The target is the protein component of ribonuclease P from an unclassified gammaproteobacterium: MRSSAEFDSVFKTPSEKVHSTSFLVLAKHLSGTPGTLGLVVGKKNIPKAVARNRFKRIVRESFRHLKTRNIDYVVLAKRPPKTETKKTLRRALDDAFLKIAAAGAPDDQ

The starting design is an 81-residue minibinder: DELERLIKALVKLAIFFLKEFDDKEEDPLTDEYDFEIEDPNGKPEYDLTLYFERSSDDGNVYVTAYYNKKGKERKVKLKIQ

Modelled complex:
Amino acid sequence: MRSSAEFDSVFKTPSEKVHSTSFLVLAKHLSGTPGTLGLVVGKKNIPKAVARNRFKRIVRESFRHLKTRNIDYVVLAKRPPKTETKKTLRRALDDAFLKIAAAGAPDDQ
Amino acid sequence: DELERLIKALVKLAIFFLKEFDDKEEDPLTDEYDFEIEDPNGKPEYDLTLYFERSSDDGNVYVTAYYNKKGKERKVKLKIQ
């Protein structure tokens, strides 16, 4: 998302949405253009700066592992449950990103 | 400019996010938001902290965006609605 119009397109008319207990992912499939990652973390949802930085790092690591790059993602943090760990958050993010990438692929079944 | 337009779009997103799934009916323009954009190669294009405040002088809401450039923290302040 290199312009406000591209950013607006992702949250106004997303191709996919994935809800989790600790985040929302909005996504837009692109045609031939490398996608970007936007992260938004409010202090009301995650009050401590160290925790916000950890959340962002885990999201970035999950995004960098993806093979499919023709998708713009916006990840918005929710208030995490007390039971959340780094492993459970990472798995949930990996699952959400992969689900979105698969949704844009042709399915011949 | 491009940064200013991006900040205004982020304000809209913050308002949307708070209204859609934050259980507290609080004014989103009193919060602080970390915002980051990263390209597919892992190089960040933007890394911003947005701080909102309502001015007692004129009653308007302002957003201050903090970002790092060449190892120094920089800021830009915009009037918003």

The binder's first strand pairs with the target strand running from Leu37 to Gly42, beside the target's basic Arg52, Lys56, Arg60 and Arg64. Its first helix covers a hydrophobic patch formed by target Phe7, Phe11, Leu24 and Leu76. All structures and outcomes here are predictions from a model, and none has been tested by experiment. Every edit is made to the binder.

## Candidate 1: position 45

The first edit puts aspartate in place of Glu45, a second-strand residue that forms a salt bridge with target Arg2. Predicted binding after this edit is about the same. The shorter acid hardly reaches Arg2, which suggests that the bridge contributes little. The starting design remains the running best.

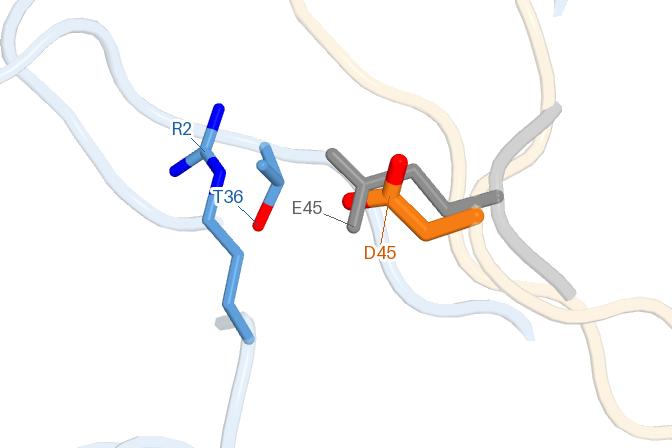
Aspartate in place of Glu45 near target Arg2 and Thr36, with the old side chain gray, the new one orange and target residues blue. These views use one predicted model apiece and draw its polar contacts as dashes; the discussion ignores those that don't recur across predictions.

## Candidate 2: positions 9 and 17

In the first helix, phenylalanine goes in place of Ala9, which touches target Ser4 and Phe7, and tyrosine in place of Phe17, which rests on target Leu76. In a word, the prediction is neutral.

Phe9 meets target Phe7, Asp8 and Phe11, while Tyr17 adds hydrogen bonds to target Asn45 and the backbone of Gly42 and Ala77. However, binder Phe35 loses target Phe7 and the bridge to Arg2 disappears, so gains and losses may cancel. Neither edit is kept.

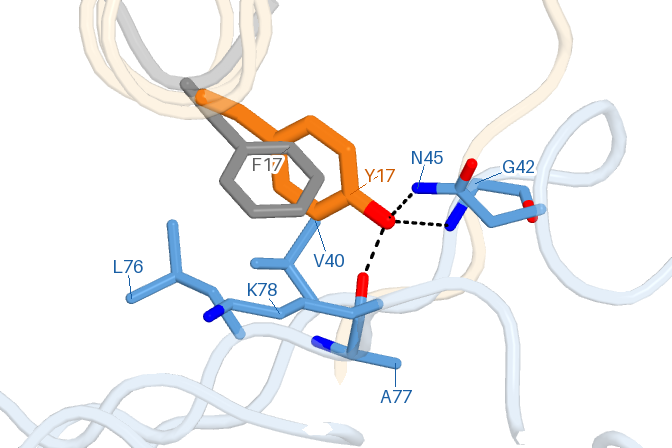
Tyrosine in place of Phe17, with target Val40, Gly42, Asn45, Leu76 and Ala77.

## Candidate 3: position 31

Arginine goes in place of Asp31, a loop residue that hydrogen-bonds to the backbone of target Lys43 and Lys44. With arginine introduced, the predicted affinity falls. The model finds no reliable placement for the binder, plausibly because the edit removes a hydrogen-bond acceptor and brings positive charge up against lysines.

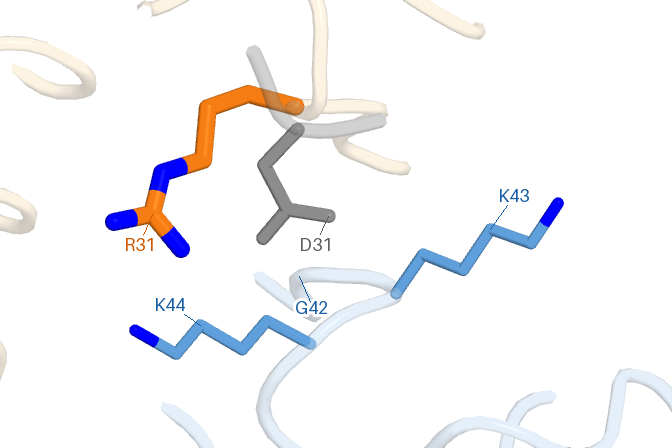
Arginine in place of Asp31, with target Gly42, Lys43 and Lys44.

## Candidate 4: positions 17, 34 and 42

This candidate has tryptophan in place of Phe17, leucine in place of Asp34 and tryptophan in place of Gly42. Phe17 contacts target Leu76, Asp34 on the first strand forms salt bridges with target Arg52 and Lys56, and the binder's loop residue Gly42 grazes target Arg64.

The binder bearing these edits is predicted to underperform the running best, and its position becomes uncertain. Losing the acid is a plausible cause, but either bulky tryptophan could also contribute.

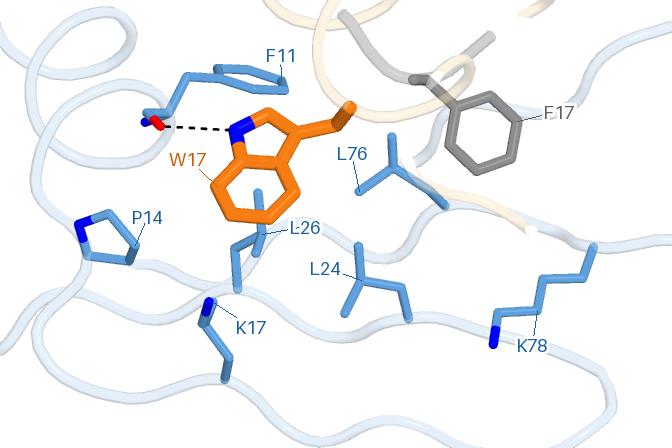
Tryptophan in place of Phe17, with target Phe11, Leu24, Leu26, Leu76 and Lys78.

## Candidate 5: positions 31 and 40

Arginine goes in place of both Asp31, beside target Lys43 and Lys44, and Pro40, a loop residue lying against target Pro34 and Gly35. The computed call is worse. No dependable binding arrangement emerges. Arg31 does this alone, so the candidate says little about position 40.

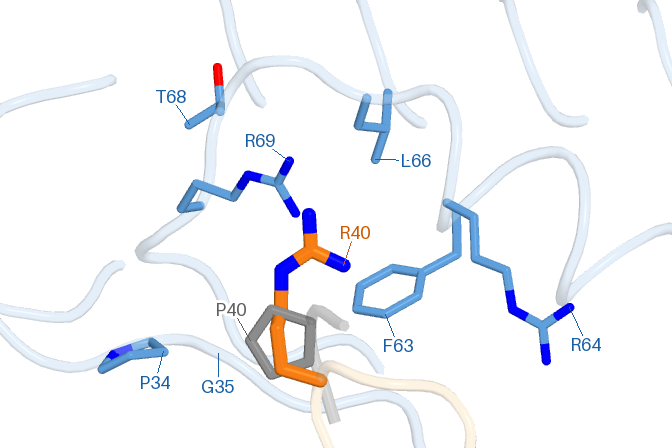
Arginine in place of Pro40, with target Pro34, Gly35, Phe63 and Arg64.

## Candidate 6: positions 21 and 32

Histidine goes in place of Phe21, a helix residue against target Leu24 and Lys78, and proline in place of Glu32, whose backbone pairs with target Lys43. Modelled binding after these edits is weaker, with no trustworthy docked structure. Proline lacks an amide hydrogen and may disrupt strand pairing, although the more polar histidine could share the blame.

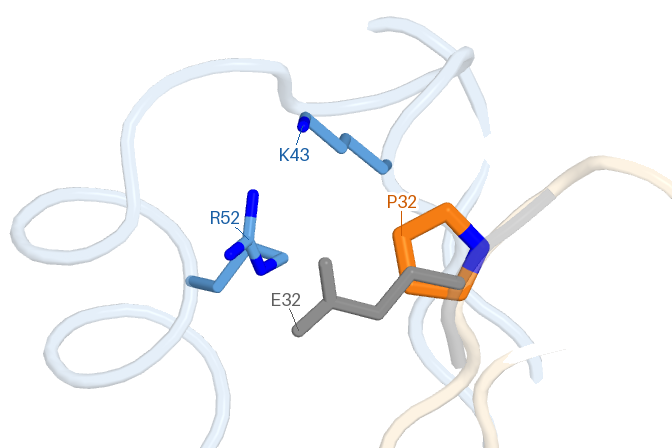
Proline in place of Glu32, with target Lys43 and Arg52.

## Candidate 7: position 42

Glutamate goes in place of binder Gly42, which only brushes target Arg64. The one-word summary of the prediction is neutral. Glu42 forms a salt bridge with target Arg2, while binder Glu38 stops packing against target Arg60 and Pro40 leaves target Pro34. The new bridge may only offset those losses, and glycine stays.

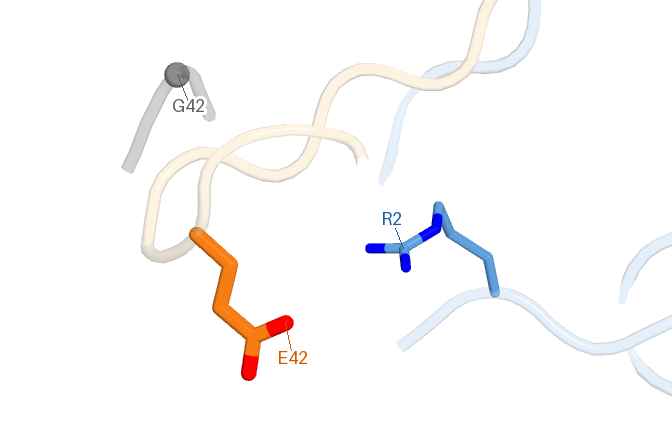
Glutamate in place of Gly42 near target Arg2, with the old binder overlaid on the new pose.

## Candidate 8: position 35

Asparagine goes in place of Phe35, which projects from the first strand onto target Phe7 and Val40. With this edit, the expected affinity drops. The model cannot settle where the binder sits, probably because a small polar amide cannot replace a ring between hydrophobic neighbours.

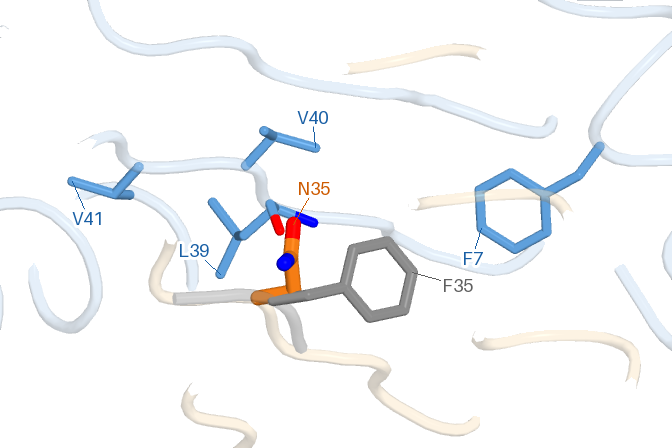
Asparagine in place of Phe35, with target Phe7, Leu39, Val40 and Val41.

## Candidate 9: positions 6 and 35

Methionine goes in place of Leu6, a helix residue that skims target Ser4, and glutamine in place of Phe35, the partner of target Phe7 and Val40. This binder underperforms the running best in the model, and its placement is unreliable. A second amide at position 35 echoes the asparagine result, though methionine's share cannot be separated.

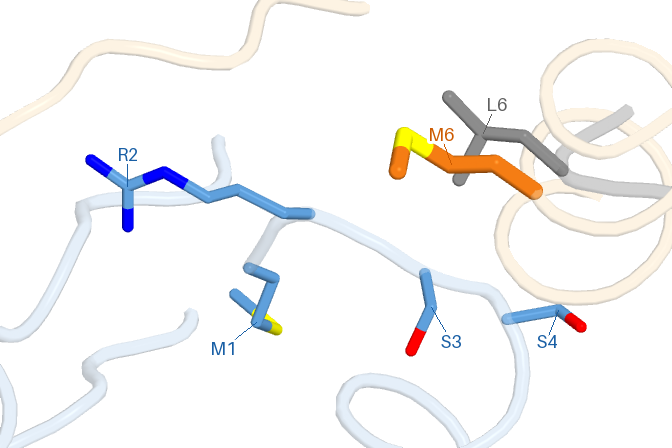
Methionine in place of Leu6, with target Met1, Arg2, Ser3 and Ser4.

## Candidate 10: position 34

Glycine goes in place of Asp34, which pairs with the backbone of target Val41 and bridges to Arg52 and Lys56. The model's call is worse, with no convincing bound structure. Glycine removes the charge and makes the strand more flexible, and both changes could matter.

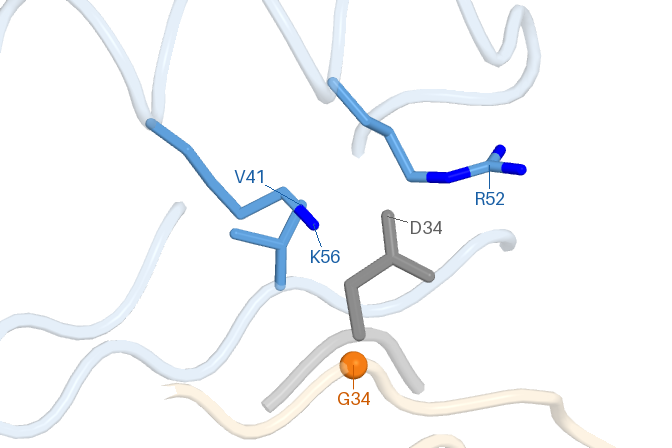
Glycine in place of Asp34, with target Val41, Arg52 and Lys56.

## Candidate 11: position 37

Tyrosine goes in place of Ile37, a first-strand residue in faint contact with target Met1, Thr36, Leu37 and Gly38. Predicted binding afterwards is essentially unchanged. The ring settles against target Met1 and Thr36, but the bridge to Arg2 and some packing on Arg60 are lost. There seems to be room for an aromatic, though this one brings no net gain and is not kept.

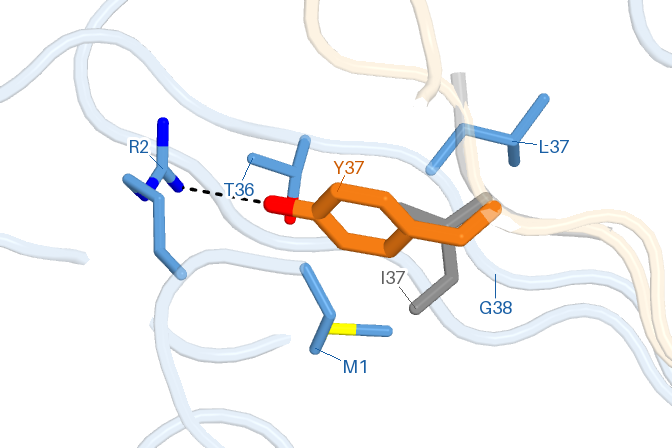
Tyrosine in place of Ile37, with target Met1, Thr36, Leu37 and Gly38.

## Candidate 12: position 66

Asparagine goes in place of Tyr66, a third-strand residue with no lasting target contact. Summed up in a word, the prediction is better. Asn66 makes no lasting contact either, so the interface contacts do not explain the gain. This candidate becomes the running best.

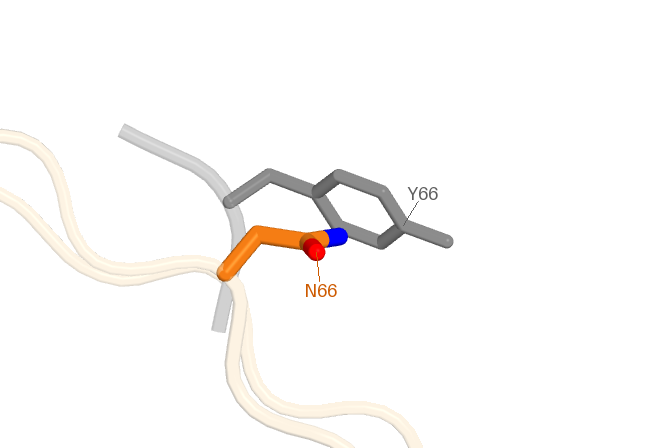
Asparagine in place of Tyr66, with no target residue near enough to draw.

## Candidate 13: positions 10 and 35

Valine goes in place of Leu10, a helix residue on target Phe7, and tryptophan in place of Phe35, on target Phe7 and Val40. With these edits, the predicted affinity falls sharply, and the binder cannot be placed with confidence. Shrinking one side chain while enlarging the other may spoil their shared fit around Phe7, but either could be responsible.

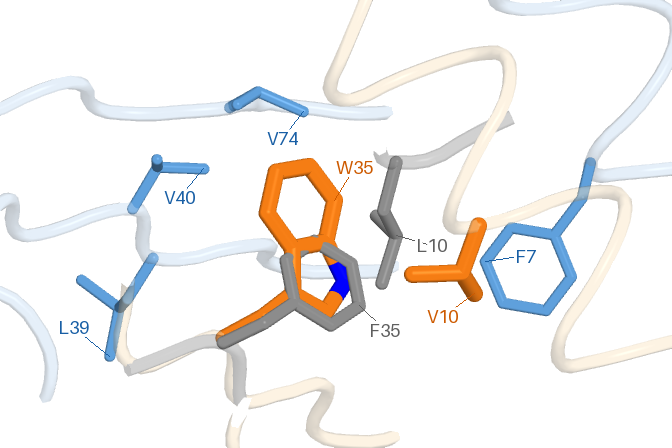
Tryptophan in place of Phe35 and valine in place of Leu10, with target Phe7, Leu39, Val40 and Val74.

## Candidate 14: positions 34 and 38

Glutamate goes in place of Asp34, which bridges to target Arg52 and Lys56, and aspartate in place of Glu38, a first-strand residue against target Leu37 and Arg60. The binder bearing both is predicted to outperform the running best.

Glu34 keeps its bridges and now packs along Arg52, Asp38 gains a salt bridge with Arg60, and both preserve their backbone pairing. The new lengths probably suit these basic partners better, though neither edit is tried alone. Both carry forward.

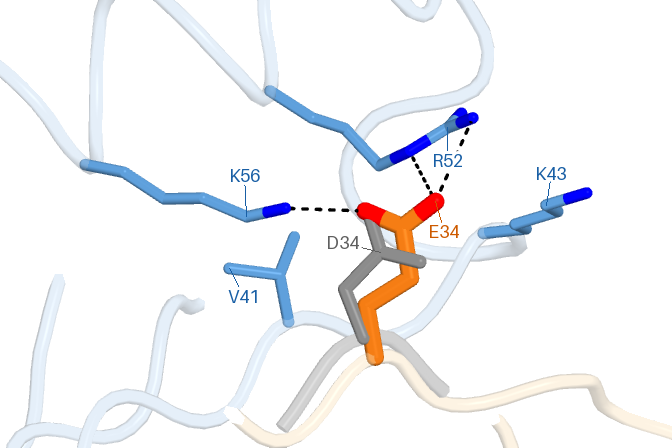
Glutamate in place of Asp34, with target Val41, Lys43, Arg52 and Lys56.

## Candidate 15: positions 12 and 40

Serine goes in place of binder Lys12, a helix residue that touches target Phe11 and lies near the like charge of target Lys12. Arginine goes in place of Pro40, which contacts target Pro34, Gly35 and Thr36. The computed verdict is worse.

Ser12 still touches Phe11, but Arg40 retains only Thr36. Binder Asp38 also stops packing against target Leu37 and Arg60. A disturbed loop may outweigh any relief of repulsion.

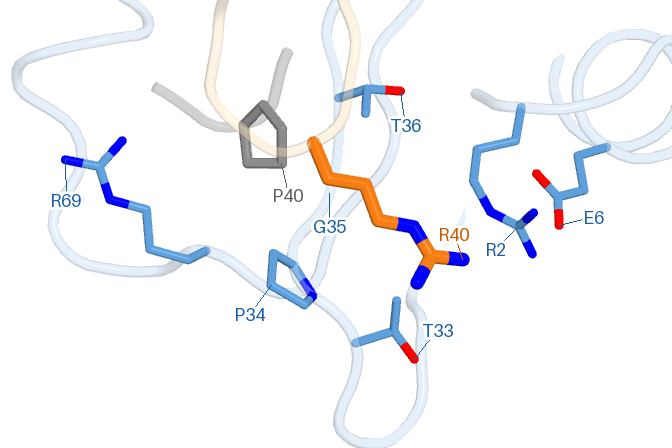
Arginine in place of Pro40, with target Pro34, Gly35 and Thr36.

## Candidate 16: position 40

Here the only edit is arginine in place of Pro40, the neighbour of target Pro34, Gly35 and Thr36. Expected binding after it is weaker. Arg40 retains only Pro34, and binder Asp38 again loses its packing against target Arg60. This edit is thus unfavorable by itself, perhaps because rigid proline holds the end of the strand in position.

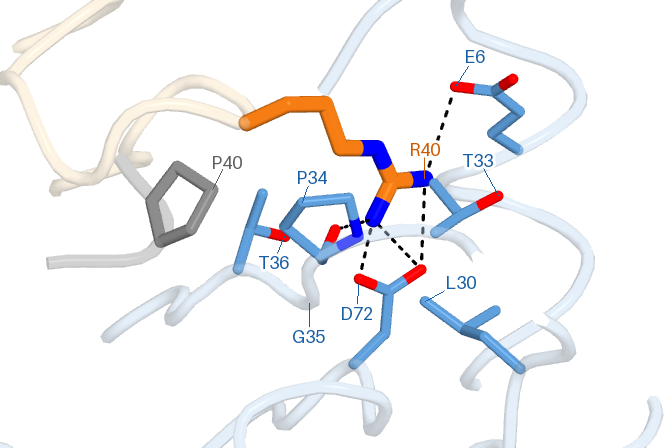
Arginine in place of Pro40 near target Pro34, Gly35 and Thr36, with the old binder overlaid on the new pose.

## Candidate 17: positions 8, 21 and 37

Arginine goes in place of Lys8, a helix residue without a steady target partner. Leucine goes in place of Phe21, which meets target Leu24 and Lys78, and phenylalanine in place of Ile37, which grazes target Met1, Leu37 and Gly38. The prediction, in a word, is better.

Arg8 still has no steady partner, and Leu21 keeps only Lys78. Phe37 packs against target Phe7 and Gly38, and binder Leu6 also reaches Phe7 as Leu13 leaves it. Better burial of Phe7 is a plausible reason, and one that tyrosine at position 37 does not provide, but no single edit can take the credit. All three enter the running best.

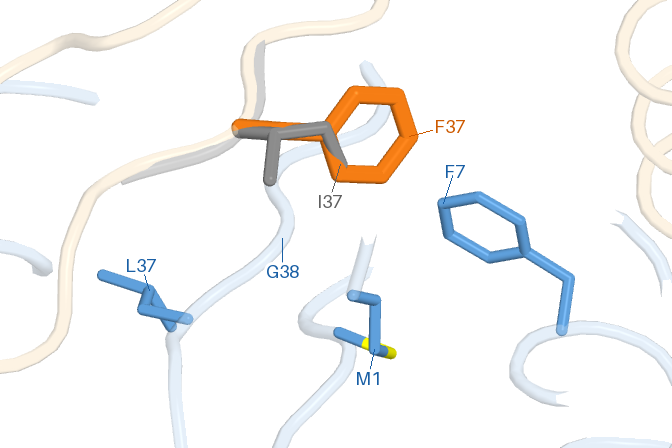
Phenylalanine in place of Ile37, with target Met1, Phe7, Leu37 and Gly38.

## Candidate 18: position 13

Tyrosine goes in place of Leu13, a helix residue against target Phe11 and Leu76. With tyrosine introduced, the modelled affinity declines. Tyr13 hydrogen-bonds to target Asp8 and touches target Phe11 and Lys12, but gives up Leu76. Binder Phe17 also loses target Leu24, and Glu26 its bridge to target Lys44. The larger ring may shift the helix on its hydrophobic patch, so leucine stays.

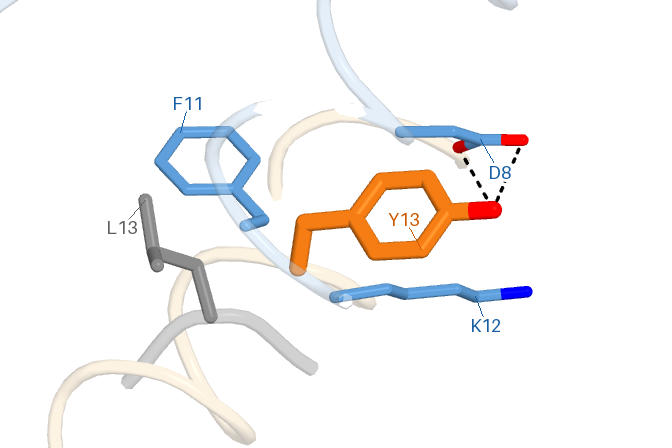
Tyrosine in place of Leu13 near target Asp8, Phe11 and Lys12, with the old binder overlaid on the new pose.

## What the target asks of a binder

The overall best is candidate 17, which has a confidently modelled interface and is predicted to bind far better than the starting design: DELERLIRALVKLAIFFLKELDDKEEDPLTDEYEFEFDDPNGKPEYDLTLYFERSSDDGNVYVTANYNKKGKERKVKLKIQ

It differs from the start at Arg8, Leu21, Glu34, Phe37, Asp38 and Asn66.

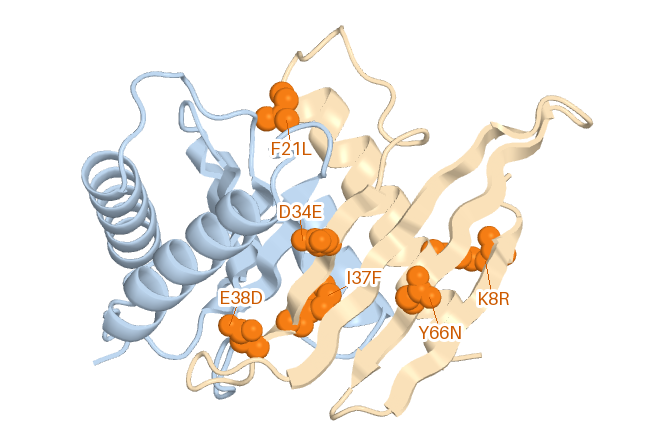
The final complex, with the target pale blue, the binder pale orange and side chains that differ from the start as orange spheres.

The predictions favor a binder strand, positions 32 to 38, that pairs with the target's backbone and alternates acidic and hydrophobic side chains. Binder Glu32, Glu34, Glu36 and Asp38 meet target Lys43, Arg52, Lys56 and Arg60, with Asp31 holding the neighbouring lysine loop. Binder Phe35 covers target Val40, and Phe37 covers target Phe7. On the helix, they favor hydrophobic residues: leucines at 6, 10 and 13 and phenylalanines at 16 and 17, over the patch around target Phe7, Phe11 and Leu76.

They disfavor arginine at binder positions 31 and 40, glycine at 34, polar amides at 35 and tyrosine at 13. Proline at 32 and tryptophan at 35 are also suspect, though each appears only alongside another edit. Changing the salt bridges to target Arg2 makes little predicted difference, so the paired strand and the hydrophobic patch deserve attention first.